# Designing a minibinder against a viral tail protein

The target is a tail protein from a viral metagenome, possibly a single domain of it.

Target sequence: MGTEKGTITMAYKARLGPGSISSLGEGGAVVGMVRVSQLAVTLSGSYSTSGSAVRAHLFTSTDNSSWDSDPFYSFDNAIGTPPILKQKTKPVDTSPMFLKAKLENLAKGVAIINAKAVATVQRQY

Starting binder: SLKFKKLAEKFLKKQGLKPIPPGAPLGDPKVLEVLKNKKNYVVFVEKRGNIYRFIFYNDKDPKGDDGVVIVDVKSKKKAKKLIKKAKKLLKKLQ

This is the structural model for those sequences.
Amino acid sequence: MGTEKGTITMAYKARLGPGSISSLGEGGAVVGMVRVSQLAVTLSGSYSTSGSAVRAHLFTSTDNSSWDSDPFYSFDNAIGTPPILKQKTKPVDTSPMFLKAKLENLAKGVAIINAKAVATVQRQY
Amino acid sequence: SLKFKKLAEKFLKKQGLKPIPPGAPLGDPKVLEVLKNKKNYVVFVEKRGNIYRFIFYNDKDPKGDDGVVIVDVKSKKKAKKLIKKAKKLLKKLQ
């Protein structure tokens, strides 16, 4: 019986404009949940000046084809004052079969760069 | 608007530097410099392991997907020189 840990980039935008939201799964990959015992998602980004927050929205699917219309789970990383890159990590329920993410820049007046959501996935074999 | 993207590409070509495609980097960068002018043109400089990454973008353009140019420089000396040239570029463009 073995344990494996790895990371999957779920979504990434080099630049996401003021007040904008990315497409579902943009710049990243689907997380398949077969044998997943633990999951965490790390959300990060940077502003050039005072921003506000980046939001991750997680959506689920049973079949990797039809996706929820509303997020299963959302959380914010309040980045605030540059130039510090900030990361925030949240545990995520492993009941879904497939997960995708999209990113939202909550700052209405500035772009965010390096907006990213990364899953840390533990699988049991 | 792609105006600053095209200007940044031209500027980098004159320096003999080739932009790289955007990709999802791993790890925590150290932010070294943030240059911004009155037109909200930004040159954001970070250190990632052994490289110095320069990110050129318009901070205020409402469209989310347009206009980013990225180049990596391996030498601290070359990165400092490029910072000085980027400052001149931003002053010229405002």
């Amino acid at each position: 019986m073995g344990t494996e840990k790895g990371t999957i980039t779920m979504a990434y935008k080099a630049r996401l404009g003021p007040g904008s939201i990315s497409s579902l799964g943009e710049g990243g990959a689907v997380v398949g949940m077969v044998r997943v015992s633990q999951l965490a998602v790390t959300l990060s980004g940077s502003y050039s000046t005072s921003g506000s927050a980046v939001r991750a929205h997680l959506f689920t699917s049973t079949d990797n084809s039809s996706w929820d219309s509303d997020p299963f789970y959302s959380f914010d990383n309040a980045i605030g004052t540059p130039p510090i890159l900030k990361q925030k990590t949240k545990p995520v329920d492993t009941s879904p079969m497939f997960l995708k993410a999209k990113l939202e820049n909550l700052a209405k007046g500035v772009a965010i760069i390096n907006a990213k959501a990364v899953a840390t996935v533990q699988r049991q074999y | 608007s792609l105006k600053f993207k095209k200007l940044a590409e031209k500027f980098l070509k004159k320096q003999g530097l080739k932009p790289i495609p955007p990709g999802a980097p791993l790890g925590d960068p150290k932010v070294l410099e943030v240059l911004k002018n009155k037109k909200n043109y930004v040159v954001f400089v970070e250190k990632r392991g052994n490289i110095y990454r320069f990110i050129f973008y318009n901070d205020k353009d409402p469209k989310g997907d347009d206009g980013v140019v990225i180049v990596d420089v391996k030498s601290k000396k070359k990165a400092k020189k490029l910072i000085k040239k980027a400052k001149k570029l931003l002053k010229k463009l405002q």

All structures and binding effects described here are predicted by computation, and none is an experimental result.

## The binder's loops and strands

Round 1 makes the swaps Gly27→Ser + Ile55→Met + Gly64→Leu, and predicted binding is essentially unchanged. The binder's Met55 reaches target Ala14 and Ile113, while Leu64 trades a backbone hydrogen bond to target Arg15 for one to Lys13 and rests against Ser20. Ser27, like the glycine, makes no lasting contact. The starting binder remains the working design.

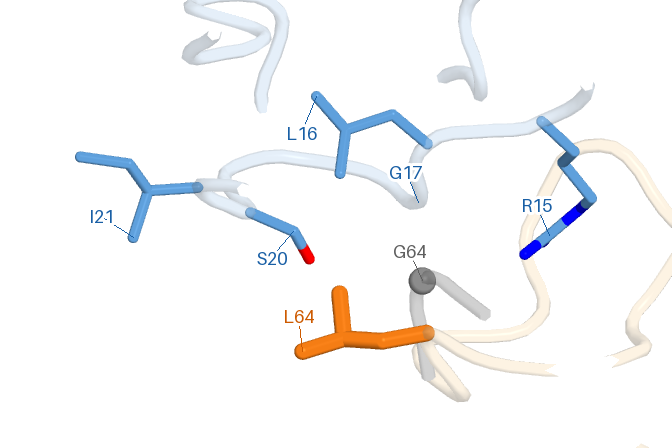
Gly64→Leu near target Arg15, Gly17 and Ser20, with the old side chain gray, the new one orange and target residues blue. Throughout, dashed lines are the polar contacts of just the one model drawn; the discussion ignores those that don't recur across predictions.

In round 2, Pro22→Leu + Leu26→Tyr + Glu46→Lys + Gly64→Val is predicted to impair binding severely. No reliable bound structure emerges, so the new contacts are unknown. The swaps remove a proline lying against target Ala14 and reverse the charge of a glutamate bonded to target Asn114, either of which could matter.

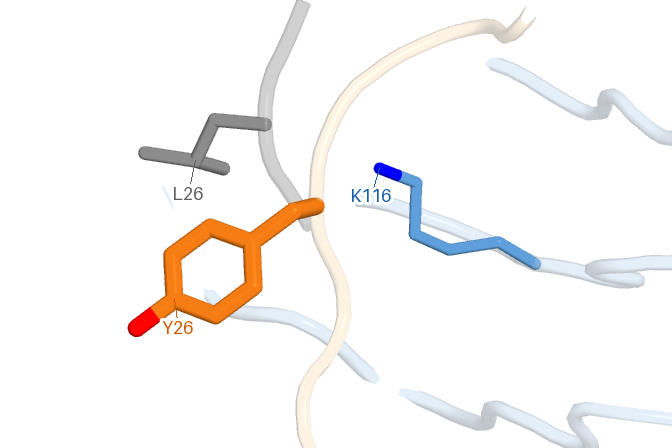
Leu26→Tyr, shown with target Lys116.

With Pro29→Gln + Val31→Ser + Lys36→His in round 3, the modelled interaction gets much weaker. The binder's Pro29 and Val31 sit against target Leu85 and Pro83, which their polar replacements only graze. Position 36 stays marginal. Loss of a small hydrophobic patch is the likely cost.

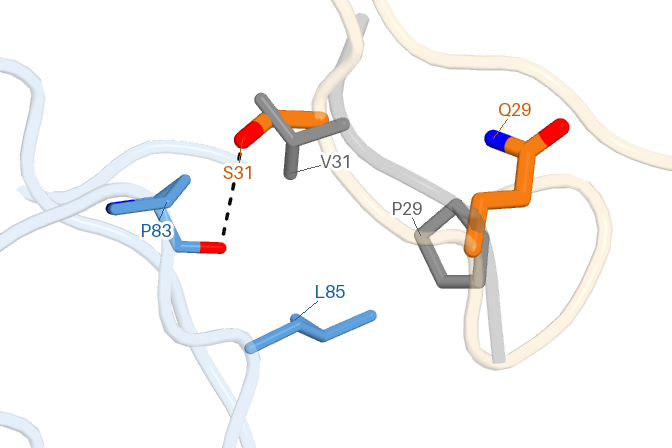
Pro29→Gln + Val31→Ser beside target Pro83 and Leu85.

Round 4 tries Val31→Ile + Tyr57→Arg + Asp61→Glu, and the predicted effect is strongly negative. The binder cannot be placed with confidence. In the working design, its Tyr57 lies against target Arg15, Ala111 and Ile113. An arginine there would lose the ring and bring positive charge close to Arg15, a plausible but unisolated cause.

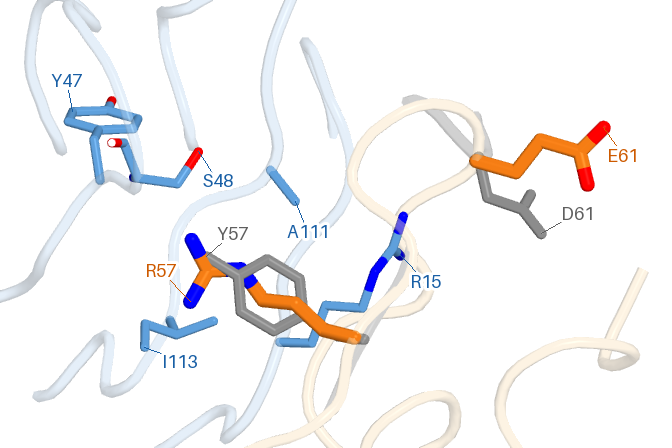
Tyr57→Arg + Asp61→Glu, laid onto the earlier design's pose near target Arg15, Ala111 and Ile113.

Leu26→Trp + Val34→Asn + Lys36→Tyr + Asn58→Asp, in round 5, is expected to hurt badly. The binder's Asn34 gains hydrogen bonds to target Ser48 and Asp58 keeps its backbone bond to Arg15, but neither new aromatic ring finds a steady partner. Meanwhile, binder Phe44, Asp59 and Lys60 lose contacts with target Ser46, Ser48 and Gly109, respectively. A local gain may thus unsettle its surroundings.

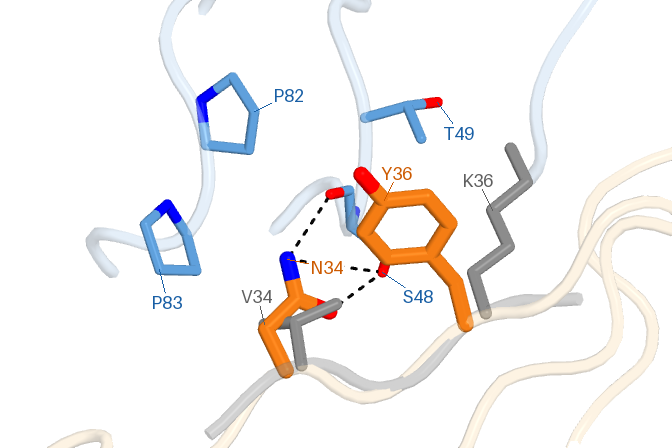
Val34→Asn + Lys36→Tyr near target Ser48, Thr49 and Pro82.

Round 6 brings Pro22→Tyr + Phe44→Gln + Gly67→Tyr and a large drop in predicted binding. No dependable complex is available to inspect. The binder's Phe44 normally covers target Ser46 and Ile113, and glutamine offers less nonpolar surface, though two bulky loop residues could also contribute.

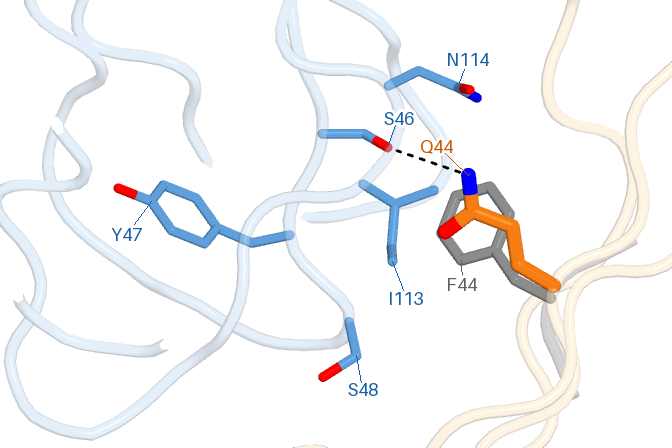
Phe44→Gln near target Ser46, Ile113 and Asn114.

For Pro22→Tyr + Gly27→Asn + Lys36→Thr + Glu46→Gln, in round 7, the predicted effect is sharply negative, again without a trustworthy pose. The binder loses the proline beside target Ala14 and the charge facing Asn114. Glutamine can still form hydrogen bonds, so the cause is unclear.

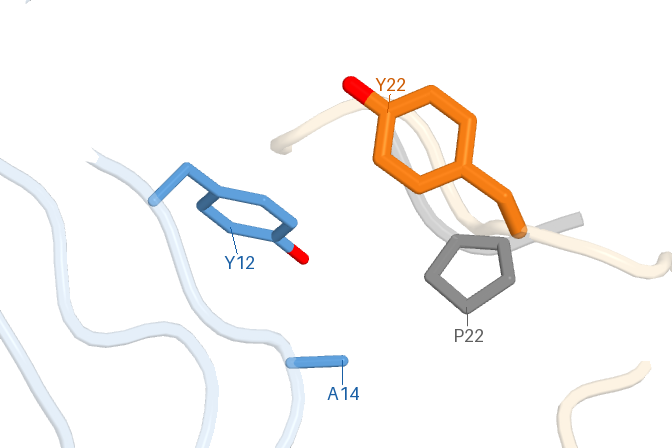
Pro22→Tyr beside target Tyr12 and Ala14.

## Around the target's Arg15 and Ala111

In round 8, Tyr57→His + Asp59→Tyr + Asp61→Tyr is predicted to impair binding greatly, leaving the pose uncertain. In the working design, binder Asp59 bonds to target Ser48 and Ala111, and Asp61 holds Arg15 through its backbone. Two large rings may crowd this loop just as position 57 loses surface. The starting binder is still the working design.

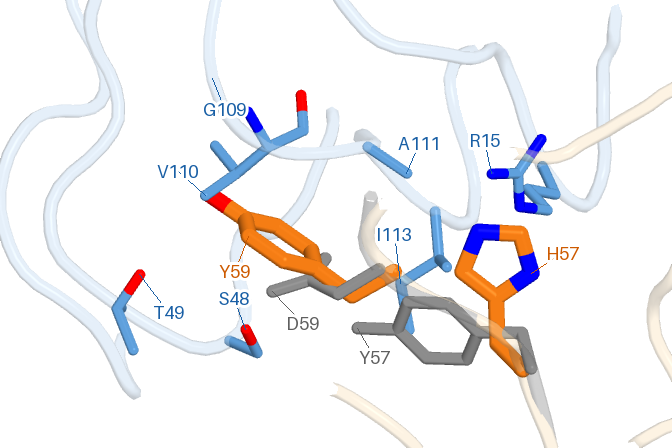
Asp59→Tyr + Tyr57→His, laid onto the earlier design's pose near target Arg15, Ser48 and Ala111.

Round 9, Ala24→Met + Val42→Gln + Asp59→Ile + Gly67→Gln, leaves the modelled interaction about as strong as before and is not kept. The binder's Ile59 gives up the aspartate's side-chain bonds but retains the backbone pairing with target Ala111 and contact with Val110. Binder Gln42 and Lys36 now bond to target Ser48, perhaps compensating. Met24 still meets target Tyr12, although binder Gly23 loses its bond there, and Gln67 remains peripheral.

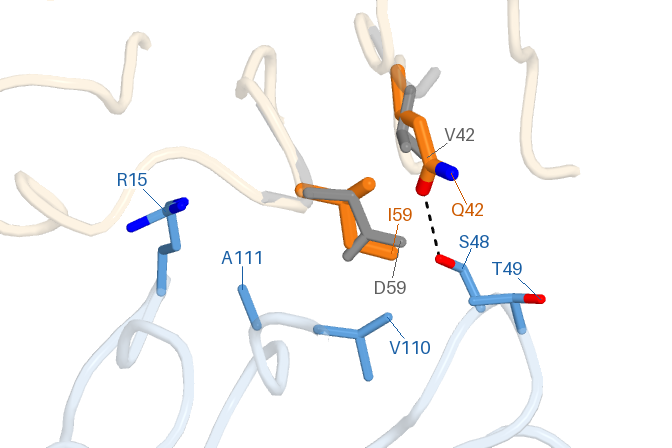
Asp59→Ile + Val42→Gln near target Ser48, Val110 and Ala111.

Round 10 combines Asp61→Ser + Pro62→Lys + Lys63→Gly + Asp66→Glu, and the modelled interaction gets stronger. The binder's Ser61 adds a side-chain hydrogen bond to target Arg15, and Gly63 pairs backbones with Gly17. The unchanged binder Asp65 gains bonds to the target backbone at Ala14 and Arg15, while Lys62 and Glu66 make little or no contact. The loop seems to fit more closely as a whole. This variant becomes the working design.

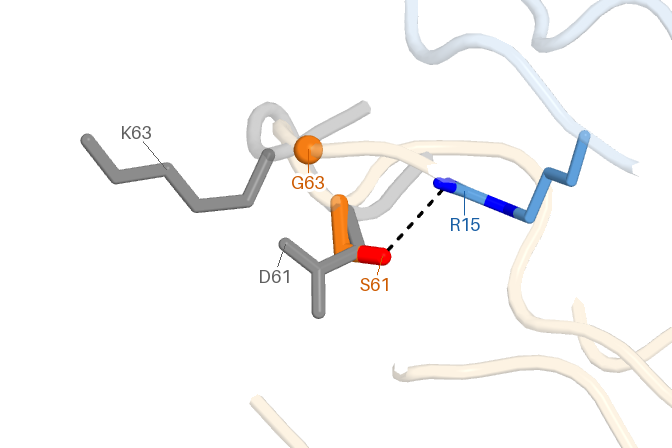
Asp61→Ser + Lys63→Gly beside target Arg15.

## The target's Tyr12 and the neighbouring contacts

Gly23→Asn + Gly27→Asp + Tyr57→Phe, in round 11, is expected to hurt considerably. The binder's Asn23 loses the glycine's backbone bond to target Tyr12, Asp27 finds no partner, and Phe57 keeps all the tyrosine's neighbours. These changes hardly explain so large a decline, since the Tyr12 bond also disappears in round 9 at no net cost.

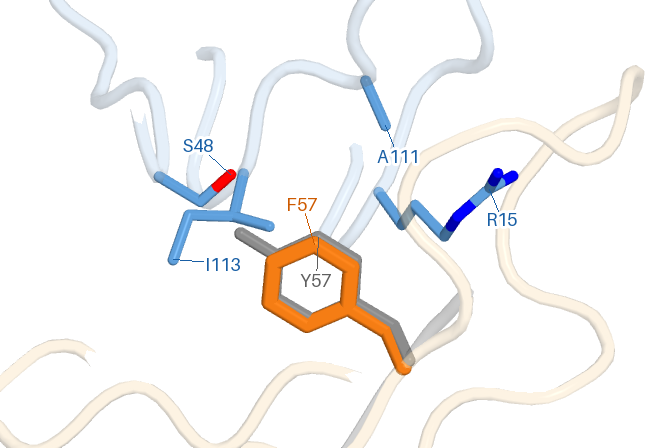
Tyr57→Phe near target Arg15, Ala111 and Ile113.

In round 12, Gly23→Tyr + Pro25→Gln + Lys36→Arg has no appreciable predicted effect, and the working design stands. Binder positions 23 and 24 largely let go of target Tyr12, though Gln25 stays against it. The longer Arg36 bonds to target Ser48 and touches Thr49, possibly offsetting the loss.

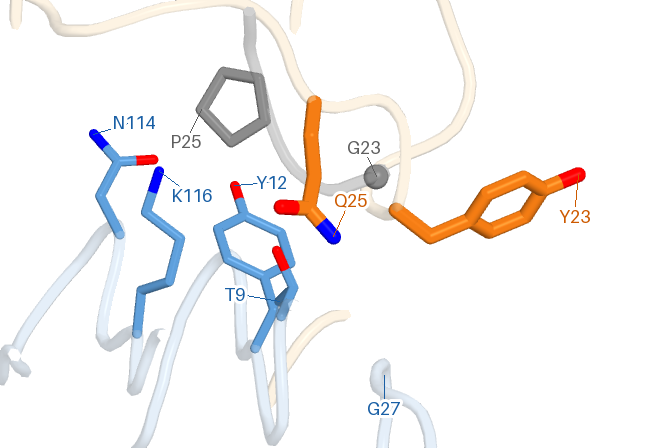
Pro25→Gln + Gly23→Tyr near target Thr9 and Tyr12.

Predicted binding falls steeply in round 13, with Lys36→Arg + Phe44→Trp + Glu46→Asp + Lys62→Arg. The binder's Arg36 repeats its round 12 contacts, and Arg62 only brushes target Arg15. Trp44 trades target Pro83 for Ser48, while the shorter Asp46 no longer reaches Asn114. These two strand swaps are the likeliest causes.

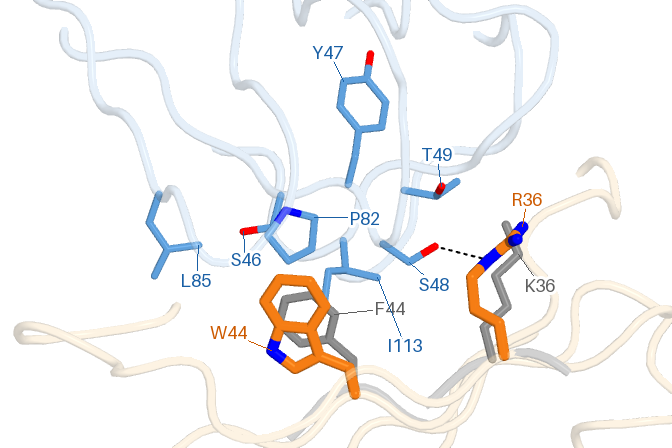
Phe44→Trp + Lys36→Arg near target Ser46, Ser48, Thr49 and Ile113.

Round 14 tests Pro22→Lys + Pro29→Val + Lys62→Glu + Asp65→Glu, and the predicted effect is negative. The binder's Lys22 and Val29 gain contact with target Ala14 and Leu85, while Glu62 stays clear of the target. Glu65, however, loses the salt bridge to target Lys13 and the bond to the Arg15 backbone. The same charge on a longer side chain apparently fits less well.

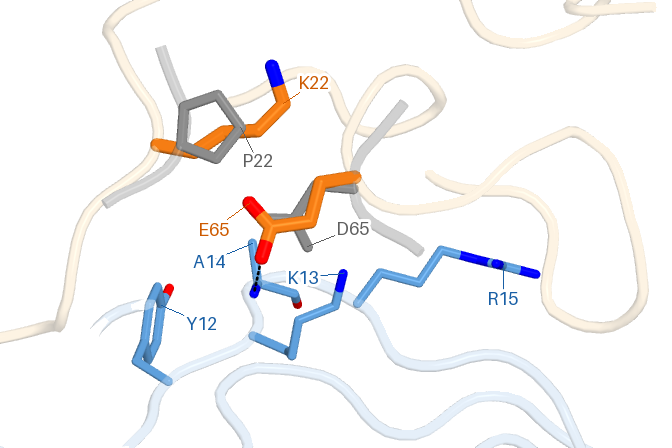
Asp65→Glu + Pro22→Lys beside target Tyr12, Lys13, Ala14 and Arg15.

In round 15, Ala24→Val + Asn58→Asp + Gly67→Asp is predicted to improve binding. The binder's Val24 presents a larger nonpolar group to target Tyr12, Asp58 keeps its backbone bond to Arg15, and Asp67 now lies against that arginine. Binder Ile55 and Val68 also settle onto target Ile113 and Arg15. Extra negative charge may suit the arginine, but Asp58 is also present in round 5 and cannot be credited alone. All three swaps enter the working design.

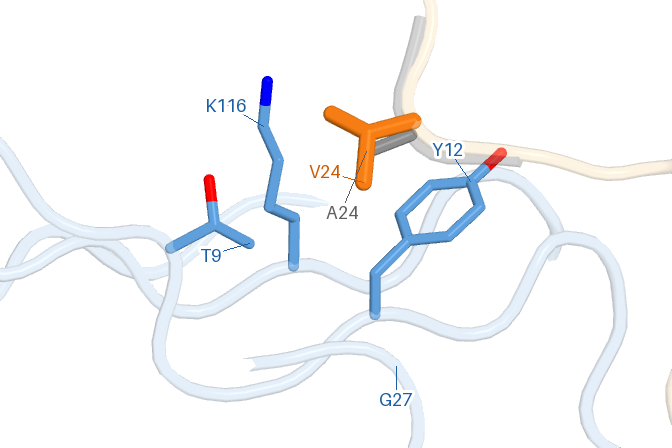
Ala24→Val near target Thr9, Tyr12 and Lys116.

With Gly23→Asn + Glu46→Met + Gly63→Glu in round 16, the modelled interaction gets far weaker. The binder's Glu63 loses the backbone bonds to target Arg15 and Gly17, and Ser61 loses its side-chain bond to Arg15. Met46 touches target Leu85 and Asn114 without hydrogen bonding, while Asn23 and Val24 slip from Tyr12. Several anchors loosen together, so the blame cannot be divided.

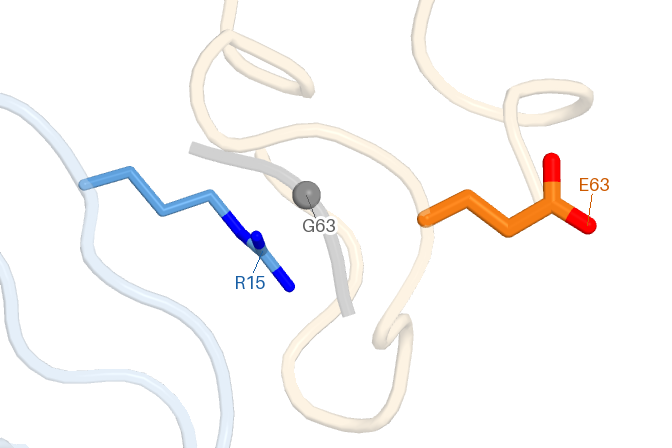
Gly63→Glu beside target Arg15.

## The complete interface

The best design overall comes from round 15 and carries the round 10 swaps too. Its predicted binding is much stronger than the starting binder's, and its interface is modelled with confidence.

Final binder: SLKFKKLAEKFLKKQGLKPIPPGVPLGDPKVLEVLKNKKNYVVFVEKRGNIYRFIFYDDKSKGGDEDVVIVDVKSKKKAKKLIKKAKKLLKKLQ

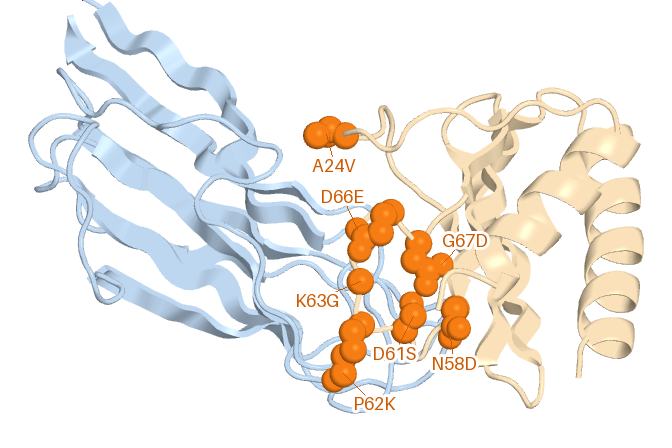
The final complex, with the target pale blue, the binder pale orange and side chains that differ from the start as orange spheres.

The predictions favor a binder that surrounds target Arg15 and the adjoining backbone. Small residues, Ser61 and Gly63, suit the binder's loop there, with Asp58 and Asp67 nearby and the short Asp65 reaching target Lys13. Binder position 59 pairs backbones with target Ala111, and accepts isoleucine as well as aspartate in the combination tested.

On the binder's strands, the predictions favor Phe44 and Tyr57 over target Ile113, and Glu46 as the partner of Asn114. Every variant replacing one of these fares much worse, though always alongside other swaps. Compact nonpolar residues suit the edges: binder Val24 and Pro25 against target Tyr12, and Pro29 and Val31 against target Leu85 and Pro83.

The modelled results argue against making that last pair polar, placing several large rings in the binder's contact loops, or lengthening its residues 63 and 65. Extra hydrogen bonds to target Ser48 bring no net predicted gain in the variants tried, so they are a poor trade for the contacts already in place.